The starting design is a 68-residue helical minibinder that rests its first helix against a glycosyltransferase from Bacillales. All structures and outcomes described here are computed, and none has been confirmed by experiment.

Target sequence: MQKIEAKPLKKGINLVGYARAEFGLGESCRLAAKAIQSTNIPFGIINYSLPHVKSLDFTWKHKEITDPIHDINIFHINPDVFPTAYMQLGHQFFNGRYNIGYWHWELPELPELPREWYISLKLVDEVWVPSSFVLEAISKKTNLPVTRIPHCIQVECSEGITREHFNLPTDCFLFLSMYDPNSIQQRKNPVASIQAFQKAFSKDDPSVGLVLKINNSNLNFAEVKQIQHLIRDNSNIYLINQSLNRGEVNALIQSVDCVVSLHRSEGFGLVLAEAMYLGKPVIGTNWSGNTDFMNADNSCPVNYNLVPIKQNYGPYKQNQIWAEPDIEHAAYFMRQLTSNQTQCNLIAKKGQETIITYFSPNVTGNMIEKRLIELGCI

Starting binder sequence: SLEEEIMYYAFYQQVKNGTAYLRKKGKITEEKRDELIEEAIELLKADPKQRELLLKRIEEIWKVIMSN

Backbone model:
Amino acid sequence: MQKIEAKPLKKGINLVGYARAEFGLGESCRLAAKAIQSTNIPFGIINYSLPHVKSLDFTWKHKEITDPIHDINIFHINPDVFPTAYMQLGHQFFNGRYNIGYWHWELPELPELPREWYISLKLVDEVWVPSSFVLEAISKKTNLPVTRIPHCIQVECSEGITREHFNLPTDCFLFLSMYDPNSIQQRKNPVASIQAFQKAFSKDDPSVGLVLKINNSNLNFAEVKQIQHLIRDNSNIYLINQSLNRGEVNALIQSVDCVVSLHRSEGFGLVLAEAMYLGKPVIGTNWSGNTDFMNADNSCPVNYNLVPIKQNYGPYKQNQIWAEPDIEHAAYFMRQLTSNQTQCNLIAKKGQETIITYFSPNVTGNMIEKRLIELGCI
Amino acid sequence: SLEEEIMYYAFYQQVKNGTAYLRKKGKITEEKRDELIEEAIELLKADPKQRELLLKRIEEIWKVIMSN
Repeated sequence: MQKIEAKPLKKGINLVGYARAEFGLGESCRLAAKAIQSTNIPFGIINYSLPHVKSLDFTWKHKEITDPIHDINIFHINPDVFPTAYMQLGHQFFNGRYNIGYWHWELPELPELPREWYISLKLVDEVWVPSSFVLEAISKKTNLPVTRIPHCIQVECSEGITREHFNLPTDCFLFLSMYDPNSIQQRKNPVASIQAFQKAFSKDDPSVGLVLKINNSNLNFAEVKQIQHLIRDNSNIYLINQSLNRGEVNALIQSVDCVVSLHRSEGFGLVLAEAMYLGKPVIGTNWSGNTDFMNADNSCPVNYNLVPIKQNYGPYKQNQIWAEPDIEHAAYFMRQLTSNQTQCNLIAKKGQETIITYFSPNVTGNMIEKRLIELGCI
Repeated sequence: SLEEEIMYYAFYQQVKNGTAYLRKKGKITEEKRDELIEEAIELLKADPKQRELLLKRIEEIWKVIMSN
């Protein structure tokens, strides 16, 4: 018998995702690589490209392979692209392997129409998710195994970057709110962070500031104009509208005193976890994926009301549910953190301890290894 | 068949993502994008005879998109 084309599959992981891409799903893939690297599980990375996405992160290029030589596939490719990825990779890419979708979602229910999620579920053997919130949402709609494998957190900052690099004042307490304008603004809710700051402090208070980091995009001009209008009378609100690499983003987080996310929903809340890792107190909506790591002892969890979504916002459909954060409660936390340095430091310390203890590469790697052992894959 | 269903969802996703990029660049209107997406959704619902006709119509629209 001639086996010139037969390639027996090796035990290990084909990690498939946007390994070079400079956006959230690319970071998801690279964090998974970091967690797997902490184990003895053999793995290679298959880079899946998106047009028009800046793709200059080569951290894992040395692990890249072209063929899926291992017997486990883990796809960091969400259902809104998964049928496309299946057609591009081909049936032979999936055959003979255990196929895992590592999927993100941001609402308590999956979208019913169009049925992208449901067709994508037919293409995998198991779903891995970053948080208990996503686990609950997906588990309602499938009999497949759904397993929580959180993002691991390890943050490295570019050396020598300080507030001066960003033209920020050095002698005041700075809050940071970040969002990508290519994300759905109504979900990330940067306006709420502005409103909370304005309720907490006078427009000219030199002892405090709010930094708004958005990615540079002329295509989101209307959203930038809205923000500029809202902050026009404040001398203490600073807009950073430029593209930063990962090390610069991390340095920006390191240079401020507190990170604020008054999101209506998050699948995990990666920026909050990164801020906590860097020893920064965080103020965040006490609902959705970030509640896996935030509590009243280690952060500032903001009260909320659950509300129906008013209209379709991209994939988030009218009548689904998300959270509206309590602006006065957020403002209260802002005042508390600036007026009580001891409490601020304690919260920051406990937040950092939480992330380092429960969300390290080794902890996530052990969770991956444990699940694969349970499956008989290793 | 499942393979046919996957193909139509893949096509729908290509239309959705491609027109989002063109809308972002100002090369099509929001109304035109909505029209193209609605036609792609109708492809997901169509029976086999309707699918063939819709595919030809969508290919014509796709040609217009690619020429901009």

Binder Ile6, Met7 and Ala10 cover a largely nonpolar patch around target Pro83 and Met87, while Tyr9 and Tyr12 lie along the target's Pro114 to Ile119 stretch. Binder Gln13 hydrogen-bonds to target Thr84, Glu116 and nearby backbone. Salt bridges join binder Glu5 to target Lys122 and binder Lys16 to target Glu116. Each round makes replacements in the reference, the best design so far, and is compared with it.

Round 1 introduces Glu39Leu, which gives a large predicted loss. Glu39 sits on the binder's second helix without lasting target contact, yet the variant cannot be placed reliably on the target. The contacts do not explain this, and the replacement is dropped.

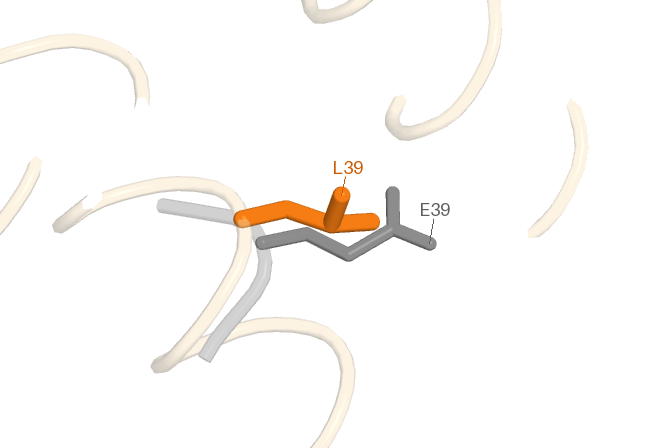
Glu39Leu overlaid on the earlier pose, with the old side chain gray and the new one orange; target residues, blue in the close-ups, are too distant to appear. Dashes in these pictures mark polar contacts in a single prediction; the description keeps to bonds found in a majority of the models.

In round 2, Met7Ile + Gln13Thr ranks far lower and is discarded. Binder Met7 had packed against target Met87, and Gln13 had bridged target Asp80, Thr84 and Glu116; the variant has no dependable binding mode. Threonine may be too short to span that site, and both new residues branch at the beta carbon, which helices tend to disfavor. Their effects cannot be separated.

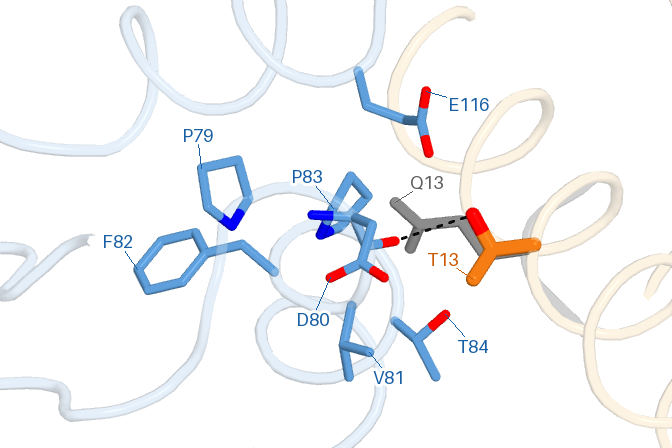
Gln13Thr beside target Pro79 through Thr84 and Glu116.

With Tyr21Leu + Lys24Tyr in round 3, the modelled interaction gets much weaker. Leucine keeps the contact that binder Tyr21 made with target His52, though with a smaller, nonaromatic surface. Tyr24 gives up the lysine's packing on target Leu219 and only grazes Phe221. Either change could loosen this edge of the interface, and neither is kept.

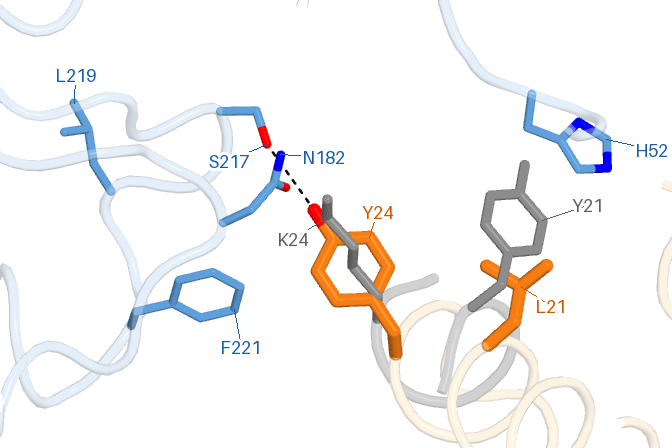
Tyr21Leu and Lys24Tyr with target His52, Asn182, Ser217, Leu219 and Phe221.

Round 4 combines Gln13Trp + Glu39Leu for a predicted gain. Binder Trp13 gives up the glutamine's hydrogen bonds but packs against target Asp80, Val81 and Thr84 and newly reaches Leu50. Leu39 stays clear of the target, and binder Ala10 loses touch with target Met87. Since Glu39Leu alone was damaging, the gain points to the tryptophan, whose broad ring plausibly buries more nonpolar surface. Both replacements enter the reference.

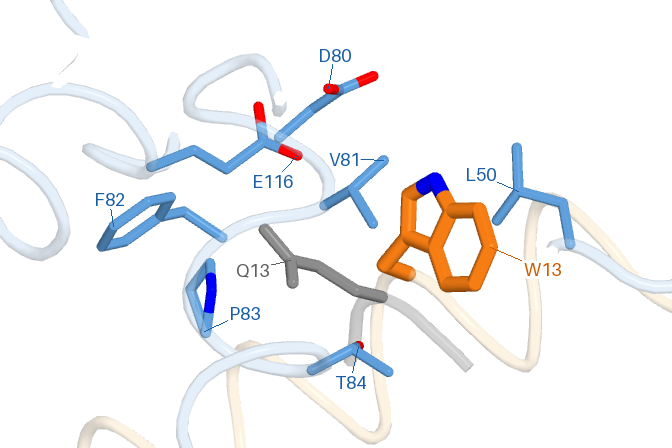
Gln13Trp among target Leu50, Asp80 through Thr84 and Glu116.

Trp13Met, in round 5, is predicted to be highly damaging. Methionine holds none of the tryptophan's contacts steadily. Elsewhere, binder Tyr9 gains a hydrogen bond to the backbone of target Asp80, but Met7, Tyr9 and Ala10 lose packing on target Met87, Arg115 and Pro83, respectively. Hydrophobicity alone thus seems insufficient here, where a large, rigid ring may steady the whole helix. Trp13 stays.

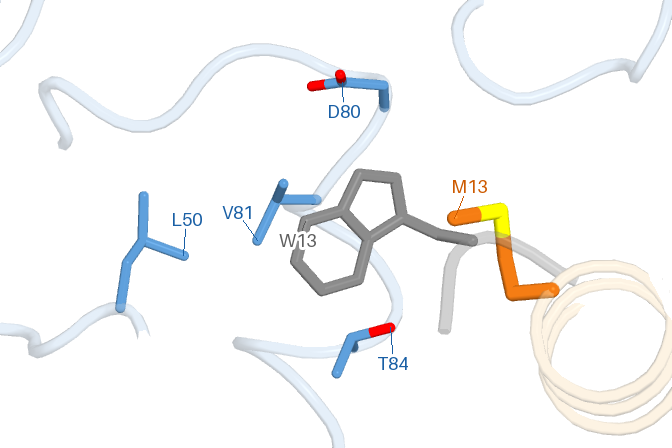
Trp13Met with target Leu50, Asp80, Val81 and Thr84.

Round 6 tests Ile6Val, and the design ranks higher. Valine preserves the isoleucine's packing on target Pro83, Tyr86, Met87 and Leu123 and also touches Ile119. Being one carbon smaller, it may let the helix settle more closely into this nonpolar patch. Val6 is carried forward.

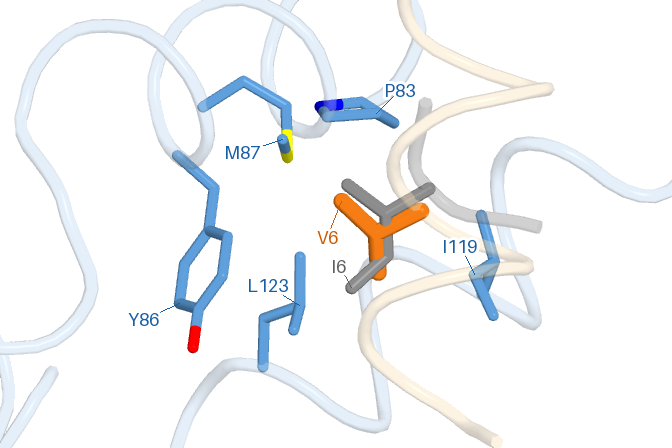
Ile6Val against target Pro83, Tyr86, Met87, Ile119 and Leu123.

Leu44Tyr brings a large predicted loss in round 7. From the binder's second helix, Leu44 packs on target Pro114, whereas tyrosine meets Arg115 instead. Binder Tyr9 loses its hydrogen bond to the Pro114 backbone and its packing on Arg115, and Ala10 leaves target Pro83. New hydrogen bonds from binder Tyr9 and Trp13 to the backbone of target Asp80, and a contact between binder Leu2 and target Leu123, do not compensate. The bulkier ring probably displaces the first helix, and Leu44 is retained.

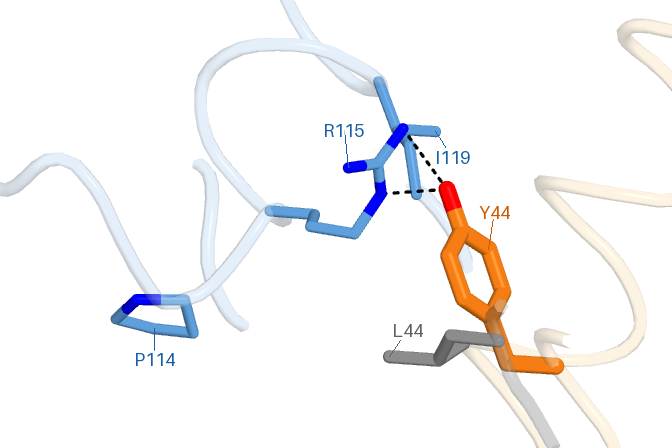
Leu44Tyr near target Pro114, Arg115 and Ile119.

In round 8, Ile37Val is predicted to be tolerated, ranking about level with the reference. Neither side chain at this second-helix position engages the target consistently, which fits a neutral result for so modest a change. The reference keeps Ile37.

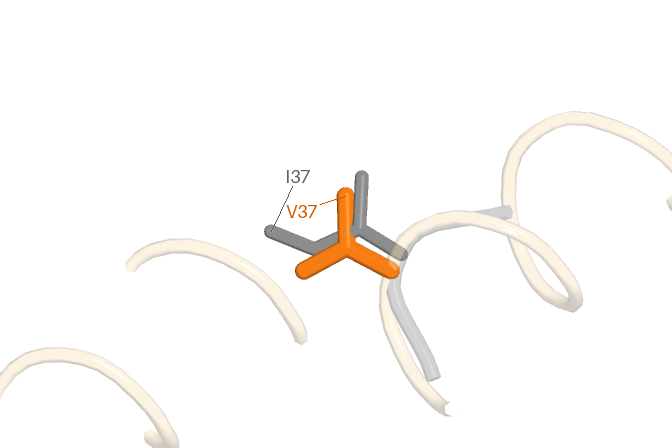
Ile37Val, with no target residue near enough to be drawn.

Round 9 pairs Met7Ala + Tyr9Glu, and the modelled interaction gets weaker. Ala7 still touches target Met87. Binder Glu9 forms a salt bridge with target Arg115, as does Glu5, and a hydrogen bond to the backbone of target Glu116, but it loses the tyrosine's contacts with Pro114 and Ile119. Binder Glu5 and Leu44 also lose packing. Like charges now approach each other, binder Glu9 near target Glu116 and binder Arg51 near target Arg115. Repulsion and reduced packing may outweigh the new bonds, although the alanine could contribute. Both replacements are dropped.

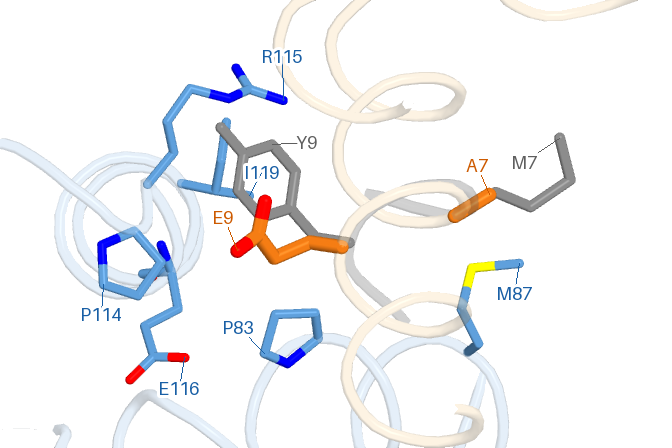
Met7Ala and Tyr9Glu with target Pro83, Met87, Pro114, Arg115, Glu116 and Ile119.

Tyr9Leu ranks lower in round 10. Leucine still packs on target Pro83, Pro114, Glu116 and Ile119, but lacks the contact with Arg115 and the hydrogen bond to the Pro114 backbone. A new salt bridge from binder Glu5 to target Arg115 does not make up the difference. The site appears to suit tyrosine's combination of a broad ring and a hydroxyl group, and Tyr9 remains.

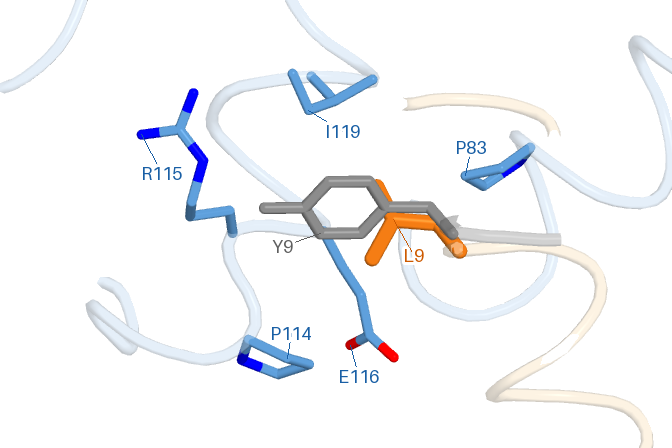
Tyr9Leu with target Pro83, Pro114, Arg115, Glu116 and Ile119.

In round 11, Arg23Phe + Leu55Lys is predicted to be advantageous. The positions lie on the binder's first and third helices, and neither makes sustained target contact before or after. The only contact change is that binder Glu5 no longer packs on target Ile119, which does not account for the gain. An effect on the binder's own fold is possible, but neither replacement can be credited separately. Both join the reference.

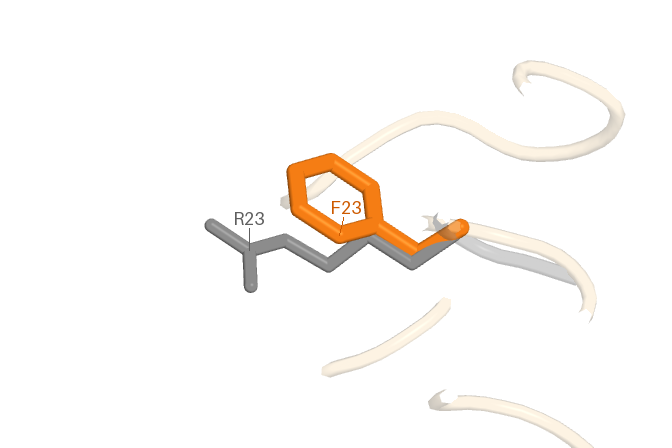
Arg23Phe, with no target residue within drawing range.

Glu5Arg + Tyr9Leu produces a large predicted loss in round 12. Binder Glu5 had only brushed target Ile119, while Tyr9 had packed widely around Pro114, and the variant finds no reliable placement. Tyr9Leu was already unfavorable in an earlier reference. Arginine may add to the damage by bringing positive charge near target Arg115 and Lys122 and removing the salt bridge that accompanied Leu9 before. The pair is rejected.

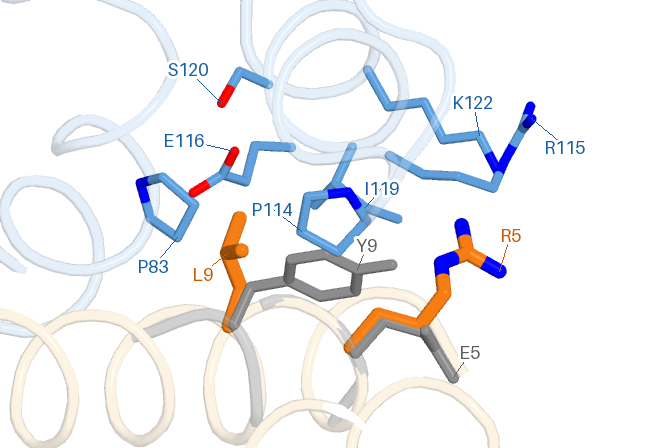
Glu5Arg and Tyr9Leu overlaid on the earlier pose, near target Pro83, Pro114 through Glu116, Ile119, Ser120 and Lys122.

Round 13 applies Val6Ile + Thr19Lys, which ranks far lower. Binder Val6 had occupied the patch formed by target Pro83, Tyr86, Met87 and Leu123, and Thr19 had no persistent contact; the variant's position is now uncertain. The direction agrees with the earlier preference for valine, but previous designs docked with Ile6, so Lys19 or the combination may be responsible. Neither is adopted.

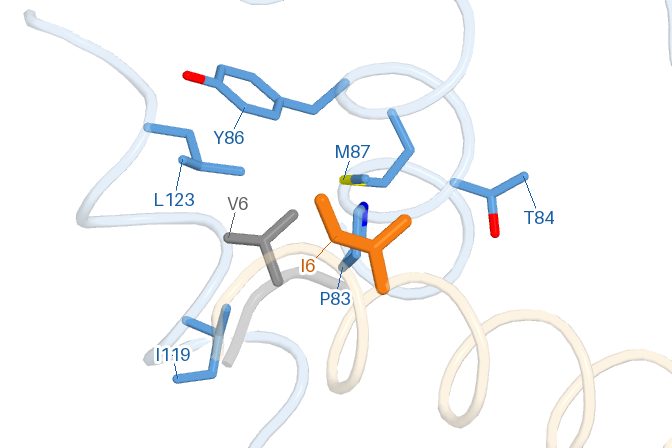
Val6Ile overlaid on the earlier pose, facing target Pro83, Thr84, Tyr86, Met87, Ile119 and Leu123.

The modelled interaction weakens with Leu2Ile + Gln14Ile in round 14. Binder Leu2 packs on target Lys122 and Leu123, whereas isoleucine reaches only Lys122. Ile14 loses the glutamine's marginal contact with target Thr84. Both trim the interface and add beta branching to the helix, so either may underlie the loss. The reference is unchanged.

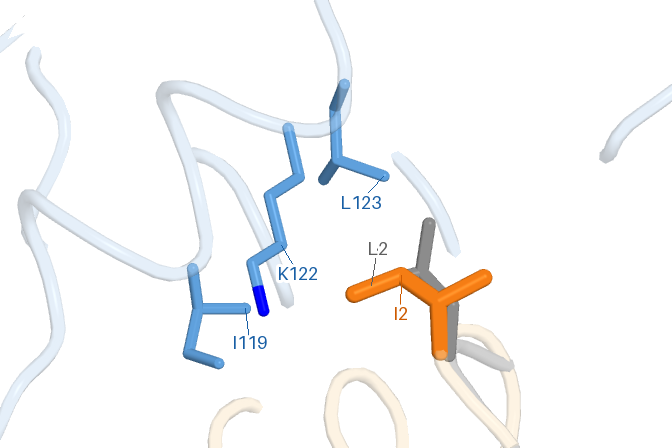
Leu2Ile beside target Ile119, Lys122 and Leu123.

In round 15, Glu3Asp + Tyr21Pro is predicted to be severely damaging. Binder Glu3 had lightly touched target Met87, and Tyr21 had packed on target His52; the variant does not settle convincingly on the target. Proline removes the aromatic ring and disrupts helical hydrogen bonding, making it the likelier cause, though aspartate also favors helices less than glutamate does. Both are discarded.

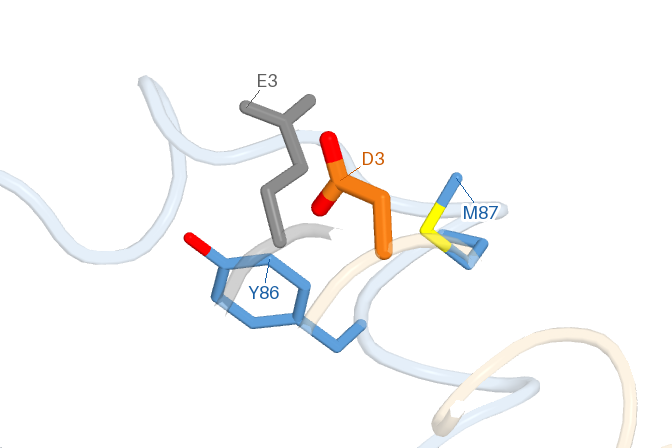
Glu3Asp overlaid on the earlier pose, near target Tyr86 and Met87.

The best design overall comes from round 11 and ranks far higher than the start, with a confidently predicted interface. It carries Ile6Val + Gln13Trp + Arg23Phe + Glu39Leu + Leu55Lys.

Final binder sequence: SLEEEVMYYAFYWQVKNGTAYLFKKGKITEEKRDELIELAIELLKADPKQRELLKKRIEEIWKVIMSN

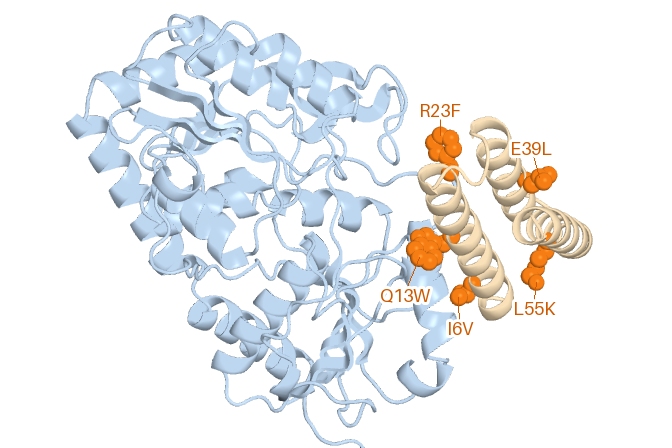
The final complex, with the target pale blue, the binder pale orange and side chains that differ from the start as orange spheres.

For this target, the predictions favor an unbroken first helix with closely fitted nonpolar and aromatic side chains. Binder position 13 does best with tryptophan against target Leu50, Val81 and Thr84, and position 6 with a compact valine against Pro83, Tyr86, Met87 and Leu123. Position 9 favors tyrosine, which packs from target Pro83 across to Ile119 and hydrogen-bonds to the Pro114 backbone. Position 44 prefers leucine to the bulkier tyrosine beside target Pro114.

Binder Leu2, Met7, Ala10, Tyr12 and Tyr21 supply further packing, and Lys16 pairs with target Glu116, although none of these was varied alone. The predictions argue against smaller side chains at position 9 or in place of Trp13 and, more tentatively, against like charges near target Arg115 and Glu116 or proline within the binding helix. Added salt bridges and hydrogen bonds did not offset lost packing in these variants, and positions away from the target can still shift the predicted outcome substantially.